Student: How can a binder grip a mostly helical patch where greasy and aromatic side chains lie among charged ones?

Tutor: It has to cover the nonpolar surface while giving nearby charges suitable partners. Here the patch belongs to an orphan protein from Pseudoalteromonas, and the binder is a nanobody. All structures and binding effects are computed, not measured.

Student: The target sequence is MRILIVAAVIIAAYLGYQHFDNQTRQNAFNTLLETIDVQPINQFELKQSLNTQVEARCQAIGTDETNLEKMEECLNLIHTYQDECELQIFRLAPVEFDNGSEAIDYGKRYQKCVLSNQFAYLVDTKTI

The starting nanobody is QVQLQESGGGLVQAGGSLRVSCAASGRSSDIKLVAWFRQAPGKEREFLAAMKSDGSTEYGDSVRGRFTISRDYAKNSVDLQLDGLRPEDTAVYYCAAVLFKIPPDRPEEYMYWGQGTQVTVSS

Numbering runs sequentially along each chain, without an antibody scheme. Each mutant alters the nanobody and is compared with the incumbent, the best design so far.

Take Glu58Lys in CDR2 with Phe100Tyr in CDR3. Glu58 has no steady contact, while Phe100 lies against target Ile89, Arg109 and Lys112.

Tutor: Predicted affinity rises, and both mutations carry forward. Tyr100 keeps those contacts and adds target Cys113, while Lys58 finds no steady partner. A ring with a polar tip may suit this mixed surface, though a charge effect from Lys58 cannot be excluded.

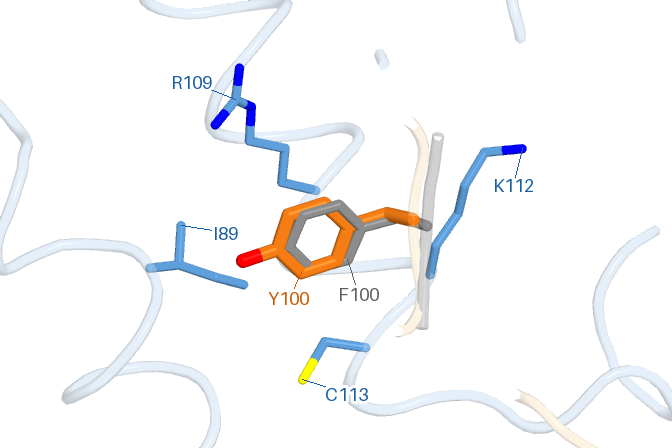
Phe100Tyr beside target Ile89, Arg109, Lys112 and Cys113, with the old side chain gray, the new one orange and target residues blue. Dashes in these pictures mark polar contacts in a single prediction; only those that persist from model to model count as bonds in the text.

Student: What about Ile102Val and Tyr112Val in CDR3? Ile102 grazes target Arg109, and Tyr112 rests on target Glu84 and hydrogen-bonds to it.

Tutor: Predicted affinity falls sharply, and no reliable pose emerges. Valine cannot supply that hydrogen bond, a plausible cost, but either mutation could contribute.

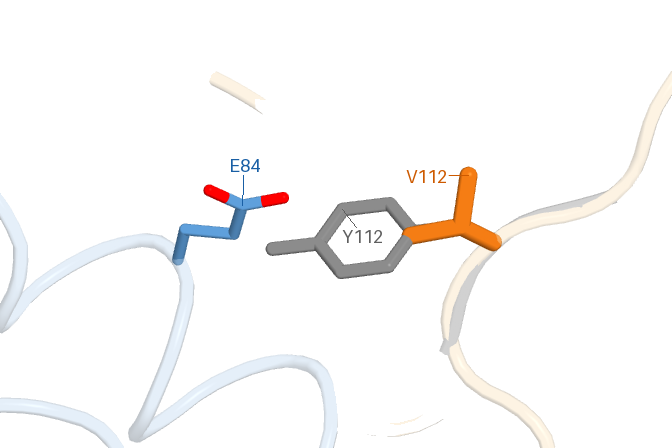
Tyr112Val near target Glu84, overlaid on the incumbent's pose.

Student: And Leu99Tyr with Glu108Thr, also in CDR3? Leu99 brushes target Lys112 and Cys113, while the backbone of Glu108 hydrogen-bonds to target Arg91.

Tutor: Predicted binding is greatly reduced, with no dependable placement. Tyrosine might crowd the interface, or branched threonine might bend the loop unfavorably.

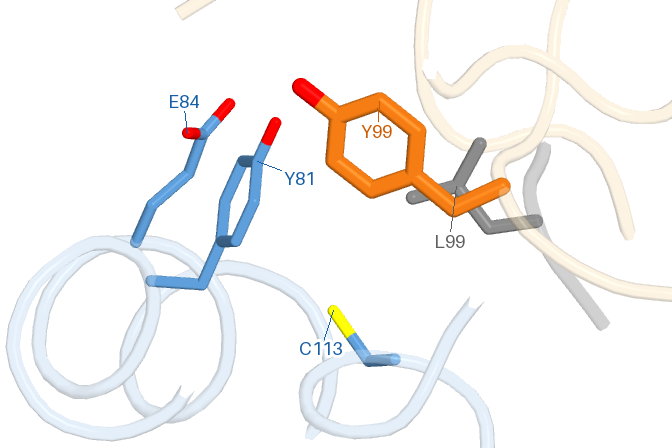
Leu99Tyr with target Tyr81, Glu84 and Cys113.

Student: Consider Tyr100Phe with Met111Gln. Tyr100 covers target Ile89, Arg109, Lys112 and Cys113, and CDR3's Met111 sits against target Gln88 and Cys113.

Tutor: Predicted affinity is much lower, and the pose is uncertain. The starting design docks with Phe100, so suspicion leans toward putting a polar amide where methionine offers nonpolar packing.

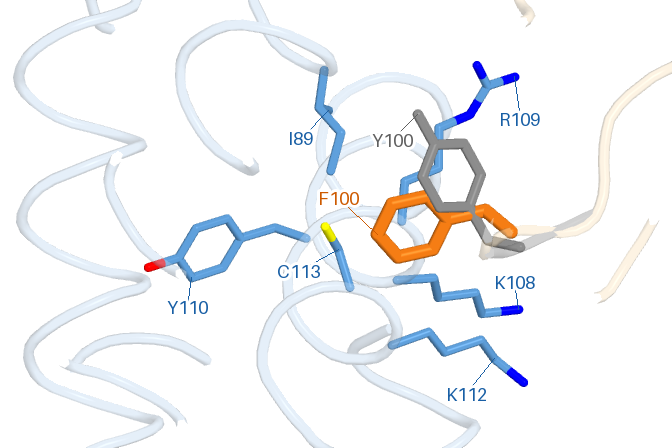
Tyr100Phe overlaid on the incumbent's pose, with target Ile89, Arg109, Lys112 and Cys113 among the residues drawn.

Student: Suppose Leu99Tyr accompanies Tyr100Ser, changing both the light touch on target Lys112 and Cys113 and the broad ring contact beside it?

Tutor: That is predicted to impair binding severely, leaving no trustworthy complex. Serine probably cannot cover the ring's surface, although Leu99Tyr may also hurt.

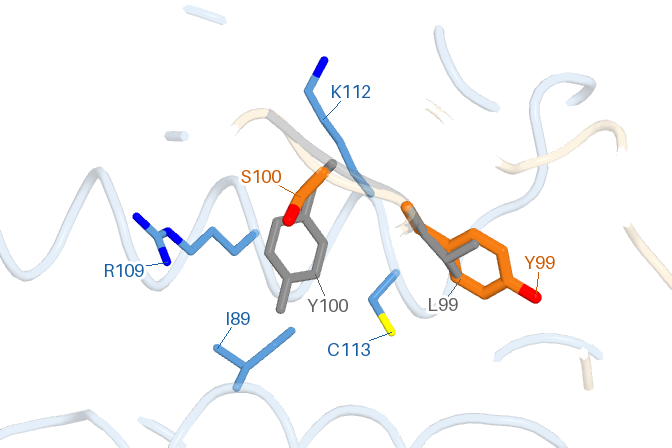
Tyr100Ser and Leu99Tyr overlaid on the incumbent's pose, near target Ile89, Arg109, Lys112 and Cys113.

Student: How about Glu109Met and Tyr112Gly? The binder's Glu109, in CDR3, forms a salt bridge with target Arg109, and its Tyr112 bonds to target Glu84.

Tutor: Predicted affinity falls steeply, with no settled pose. Methionine lacks the charge and glycine lacks a side chain, so both interactions are presumably forfeited.

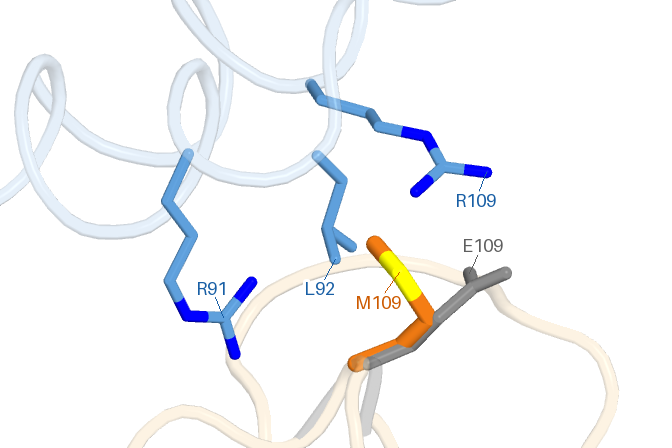
Glu109Met overlaid on the incumbent's pose, near target Arg91, Leu92 and Arg109.

Student: What of Asp30Phe with Ile102Val? In CDR1, Asp30 lies against target Ser116 and hydrogen-bonds to the backbone of target Asn117. Ile102 skims target Arg109.

Tutor: Predicted binding is far weaker, and the placement is unresolved. A bulky nonpolar ring seems ill suited to that polar loop, though Ile102Val may share the blame.

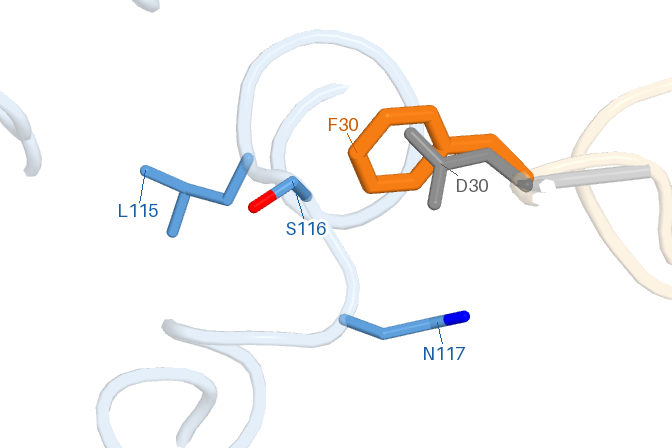
Asp30Phe overlaid on the incumbent's pose, beside target Leu115, Ser116 and Asn117.

Student: And Asp30Leu with Glu109Asp, altering the partners of target Asn117 and Arg109, respectively?

Tutor: Predicted affinity is far lower, without a credible pose. Leucine's side chain cannot hydrogen-bond, and aspartate keeps the charge on a shorter reach. The effects cannot be separated here.

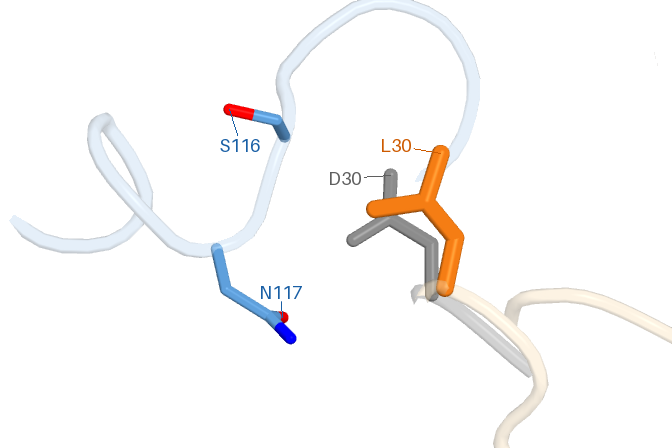
Asp30Leu overlaid on the incumbent's pose, beside target Ser116 and Asn117.

Student: Take Arg27Lys with Tyr112Ile. CDR1's Arg27 leans on target Tyr81 and hydrogen-bonds to the backbone of target Cys113, while Tyr112 engages target Glu84.

Tutor: The pair is predicted to impair binding greatly, and no clear docking results. Lysine retains the charge but lacks arginine's flat, hydrogen-bonding head, and isoleucine offers Glu84 no donor. Either could matter.

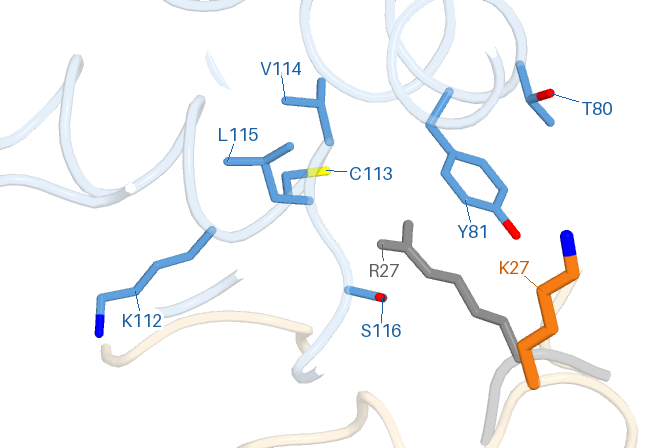
Arg27Lys overlaid on the incumbent's pose, with target Tyr81 and Cys113 among the residues drawn.

Student: What happens with Asp30Thr and Ile102Tyr, where the old residues meet target Ser116 and Asn117 and, lightly, target Arg109?

Tutor: Predicted affinity falls a long way, with no reliable pose. Threonine is polar but may not replace a carboxylate, and the larger tyrosine could disturb CDR3.

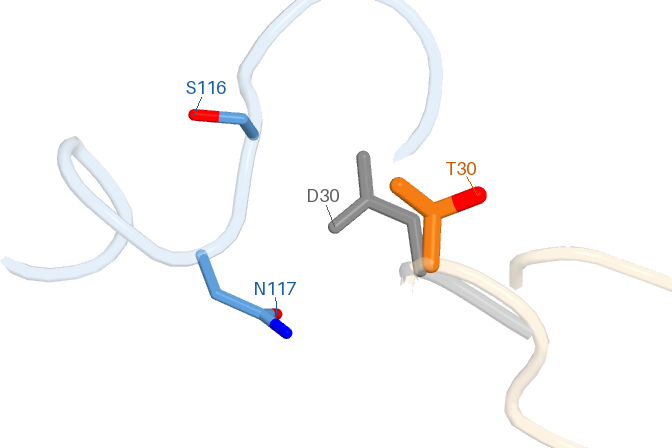
Asp30Thr overlaid on the incumbent's pose, beside target Ser116 and Asn117.

Student: And Arg27Tyr with Asp30Ser? The originals hydrogen-bond to the target backbone at Cys113 and Asn117.

Tutor: Predicted binding is heavily reduced, and the arrangement is uncertain. Hydroxyl groups may be poor substitutes for the charged groups that tie CDR1 to this backbone.

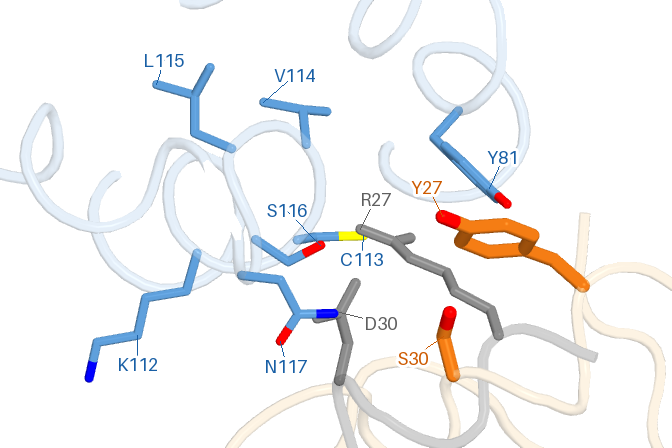
Arg27Tyr and Asp30Ser with target Tyr81 and the stretch from Lys112 to Asn117.

Student: Consider Glu109Gln with Tyr112Asn, at the salt bridge to target Arg109 and the contact with target Glu84.

Tutor: Predicted affinity is much lower, with no convincing placement. Amides can hydrogen-bond, but glutamine lacks the charge and asparagine the ring's reach, which may explain the loss.

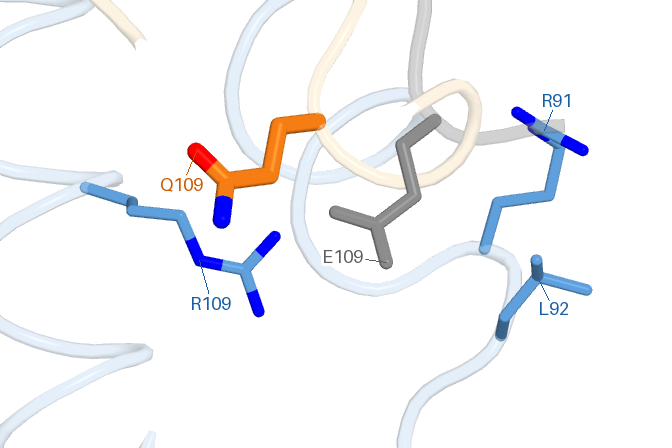
Glu109Gln with target Arg91, Leu92 and Arg109.

Student: How do Tyr100Phe and Glu108Asp fare? Tyr100 spans target Ile89, Arg109, Lys112 and Cys113, and Glu108's backbone bonds to target Arg91.

Tutor: Predicted affinity falls. Asp108 preserves the backbone bond, while Phe100 loses target Cys113. That suggests the tyrosine hydroxyl helps, although the shorter acid could also cost something.

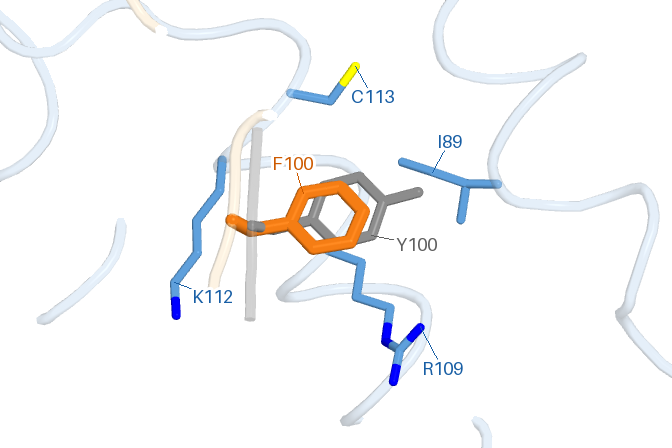
Tyr100Phe with target Ile89, Arg109, Lys112 and Cys113.

Student: What about Ile102Asp and Tyr112Arg, replacing a faint contact with target Arg109 and the bond to target Glu84?

Tutor: Predicted binding is drastically reduced, and no firm pose appears. Both new charges look complementary to the target, so shape or loop conformation may matter more than charge pairing here.

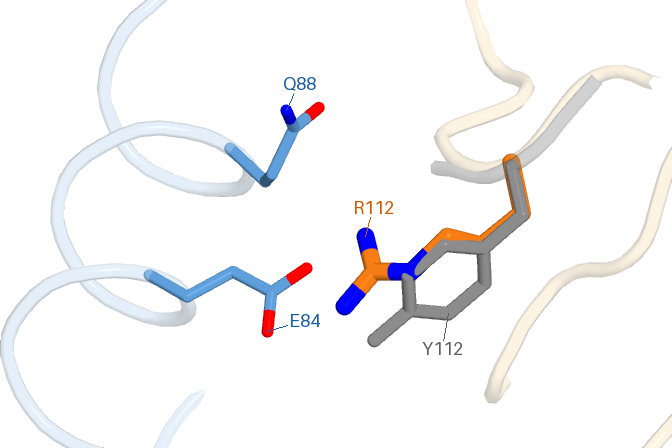
Tyr112Arg overlaid on the incumbent's pose, near target Glu84 and Gln88.

Student: And Ser29Asp with Lys32Asp in CDR1? Both old residues hydrogen-bond to target Asn117, Ser29 through its backbone.

Tutor: Predicted affinity rises, making this the incumbent. Asp29 keeps the backbone bond, while Asp32 gives up Asn117 and just reaches target Lys112. The backbone of the binder's Leu99 gains a hydrogen bond to that lysine. A more acidic CDR1 may suit the nearby positive charge, but neither mutation earns the credit alone.

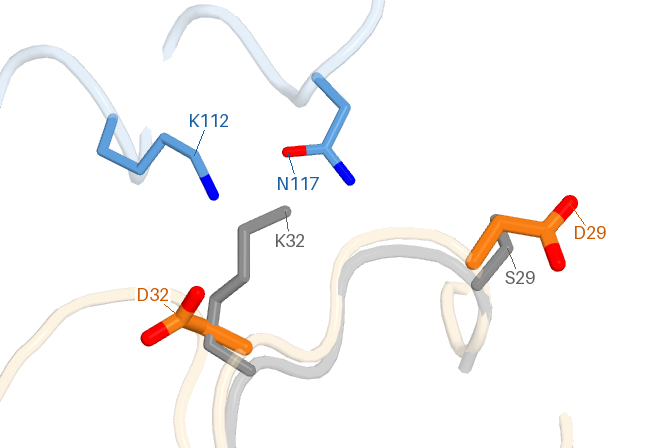
Ser29Asp and Lys32Asp with target Lys112 and Asn117.

Student: From that design, what do Tyr100Phe and Glu109Asp do? Tyr100 has the same neighbors, and Glu109 now touches target Leu92 besides bridging to target Arg109.

Tutor: Predicted affinity is lower. Phe100 keeps the ring's contacts, including target Cys113, so contacts reveal no cost there. Asp109 retains the salt bridge but loses Leu92, suggesting that glutamate's extra length is useful.

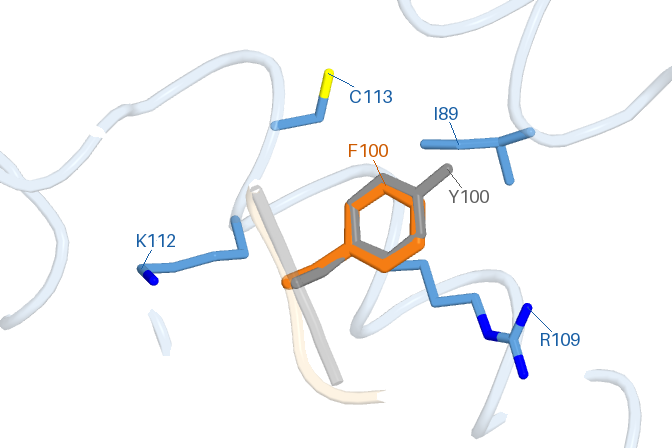
Tyr100Phe beside target Ile89, Arg109, Lys112 and Cys113.

Student: Take Lys101Trp with Tyr112Glu. CDR3's Lys101 grazes target Arg109, and Tyr112 still bonds to target Glu84.

Tutor: This is predicted to impair binding, though a pose survives. Trp101 remains a marginal contact, while Glu112 puts a negative charge near target Glu84, probably causing repulsion. The binder's Met111 also loses its contact with Glu84, while its Leu99 settles against target Cys113.

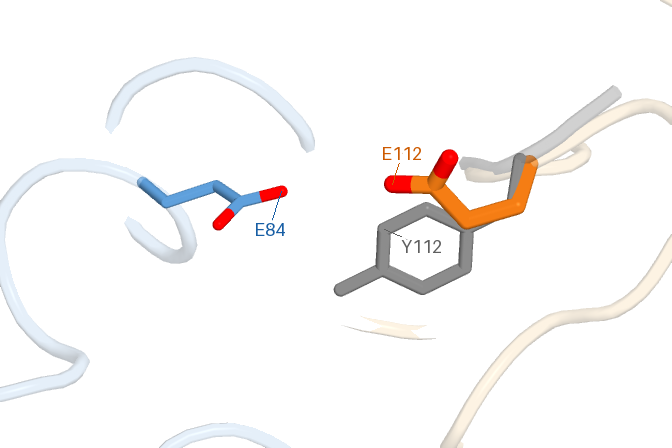
Tyr112Glu beside target Glu84.

Student: And Tyr100Trp with Glu108Gln, changing the ring over target Ile89, Arg109, Lys112 and Cys113 and the backbone partner of target Arg91?

Tutor: Predicted affinity falls sharply. Trp100 loses target Lys112, as does the backbone of the binder's Leu99. Gln108 keeps the Arg91 bond and touches target Leu92, which the binder's Glu109 no longer reaches. The larger ring may shift CDR3, though the lost charge could contribute.

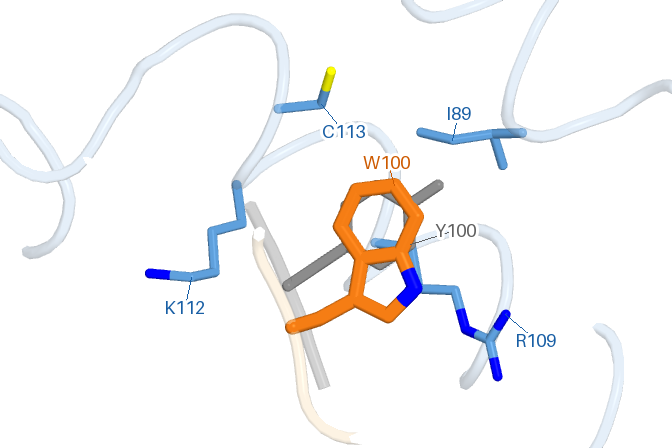
Tyr100Trp with target Ile89, Arg109, Lys112 and Cys113.

Student: Which design is best overall?

Tutor: The one carrying Ser29Asp, Lys32Asp, Glu58Lys and Phe100Tyr. Its predicted affinity is far higher than the starting design's, with moderate confidence in the interface.

Its sequence is QVQLQESGGGLVQAGGSLRVSCAASGRSDDIDLVAWFRQAPGKEREFLAAMKSDGSTKYGDSVRGRFTISRDYAKNSVDLQLDGLRPEDTAVYYCAAVLYKIPPDRPEEYMYWGQGTQVTVSS

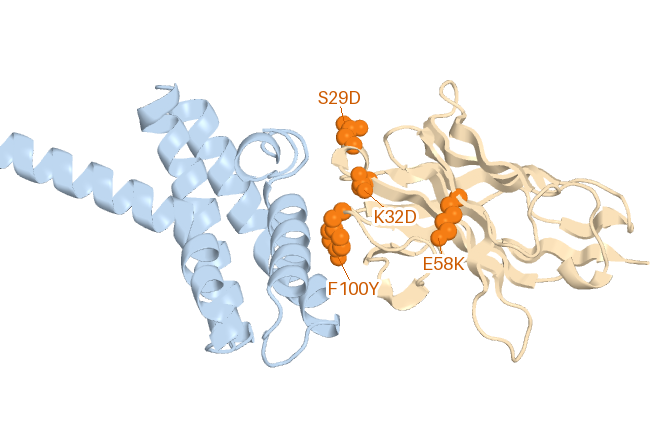
The final complex, with the target pale blue, the binder pale orange and side chains that differ from the start as orange spheres.

Student: So what does this target want from a binder?

Tutor: Since the mutations come in pairs, single-position preferences are inferences. In CDR3, the predictions favor tyrosine at 100 across target Ile89, Arg109, Lys112 and Cys113, and a full-length glutamate at 109 for target Arg109 and Leu92. They also favor nonpolar methionine at 111 against target Gln88 and Cys113, and a hydrogen-bonding tyrosine at 112 for target Glu84. The binder's Leu99 and Glu108 contribute backbone bonds to target Lys112 and Arg91.

In CDR1, they favor Arg27 against target Tyr81 and Cys113, Asp30 at target Ser116 and Asn117, and the acidic pair Asp29 and Asp32. They disfavor removing or enlarging the ring at binder position 100, neutralizing or shortening Glu109, replacing Arg27, Asp30 or Tyr112, and placing an acid beside target Glu84.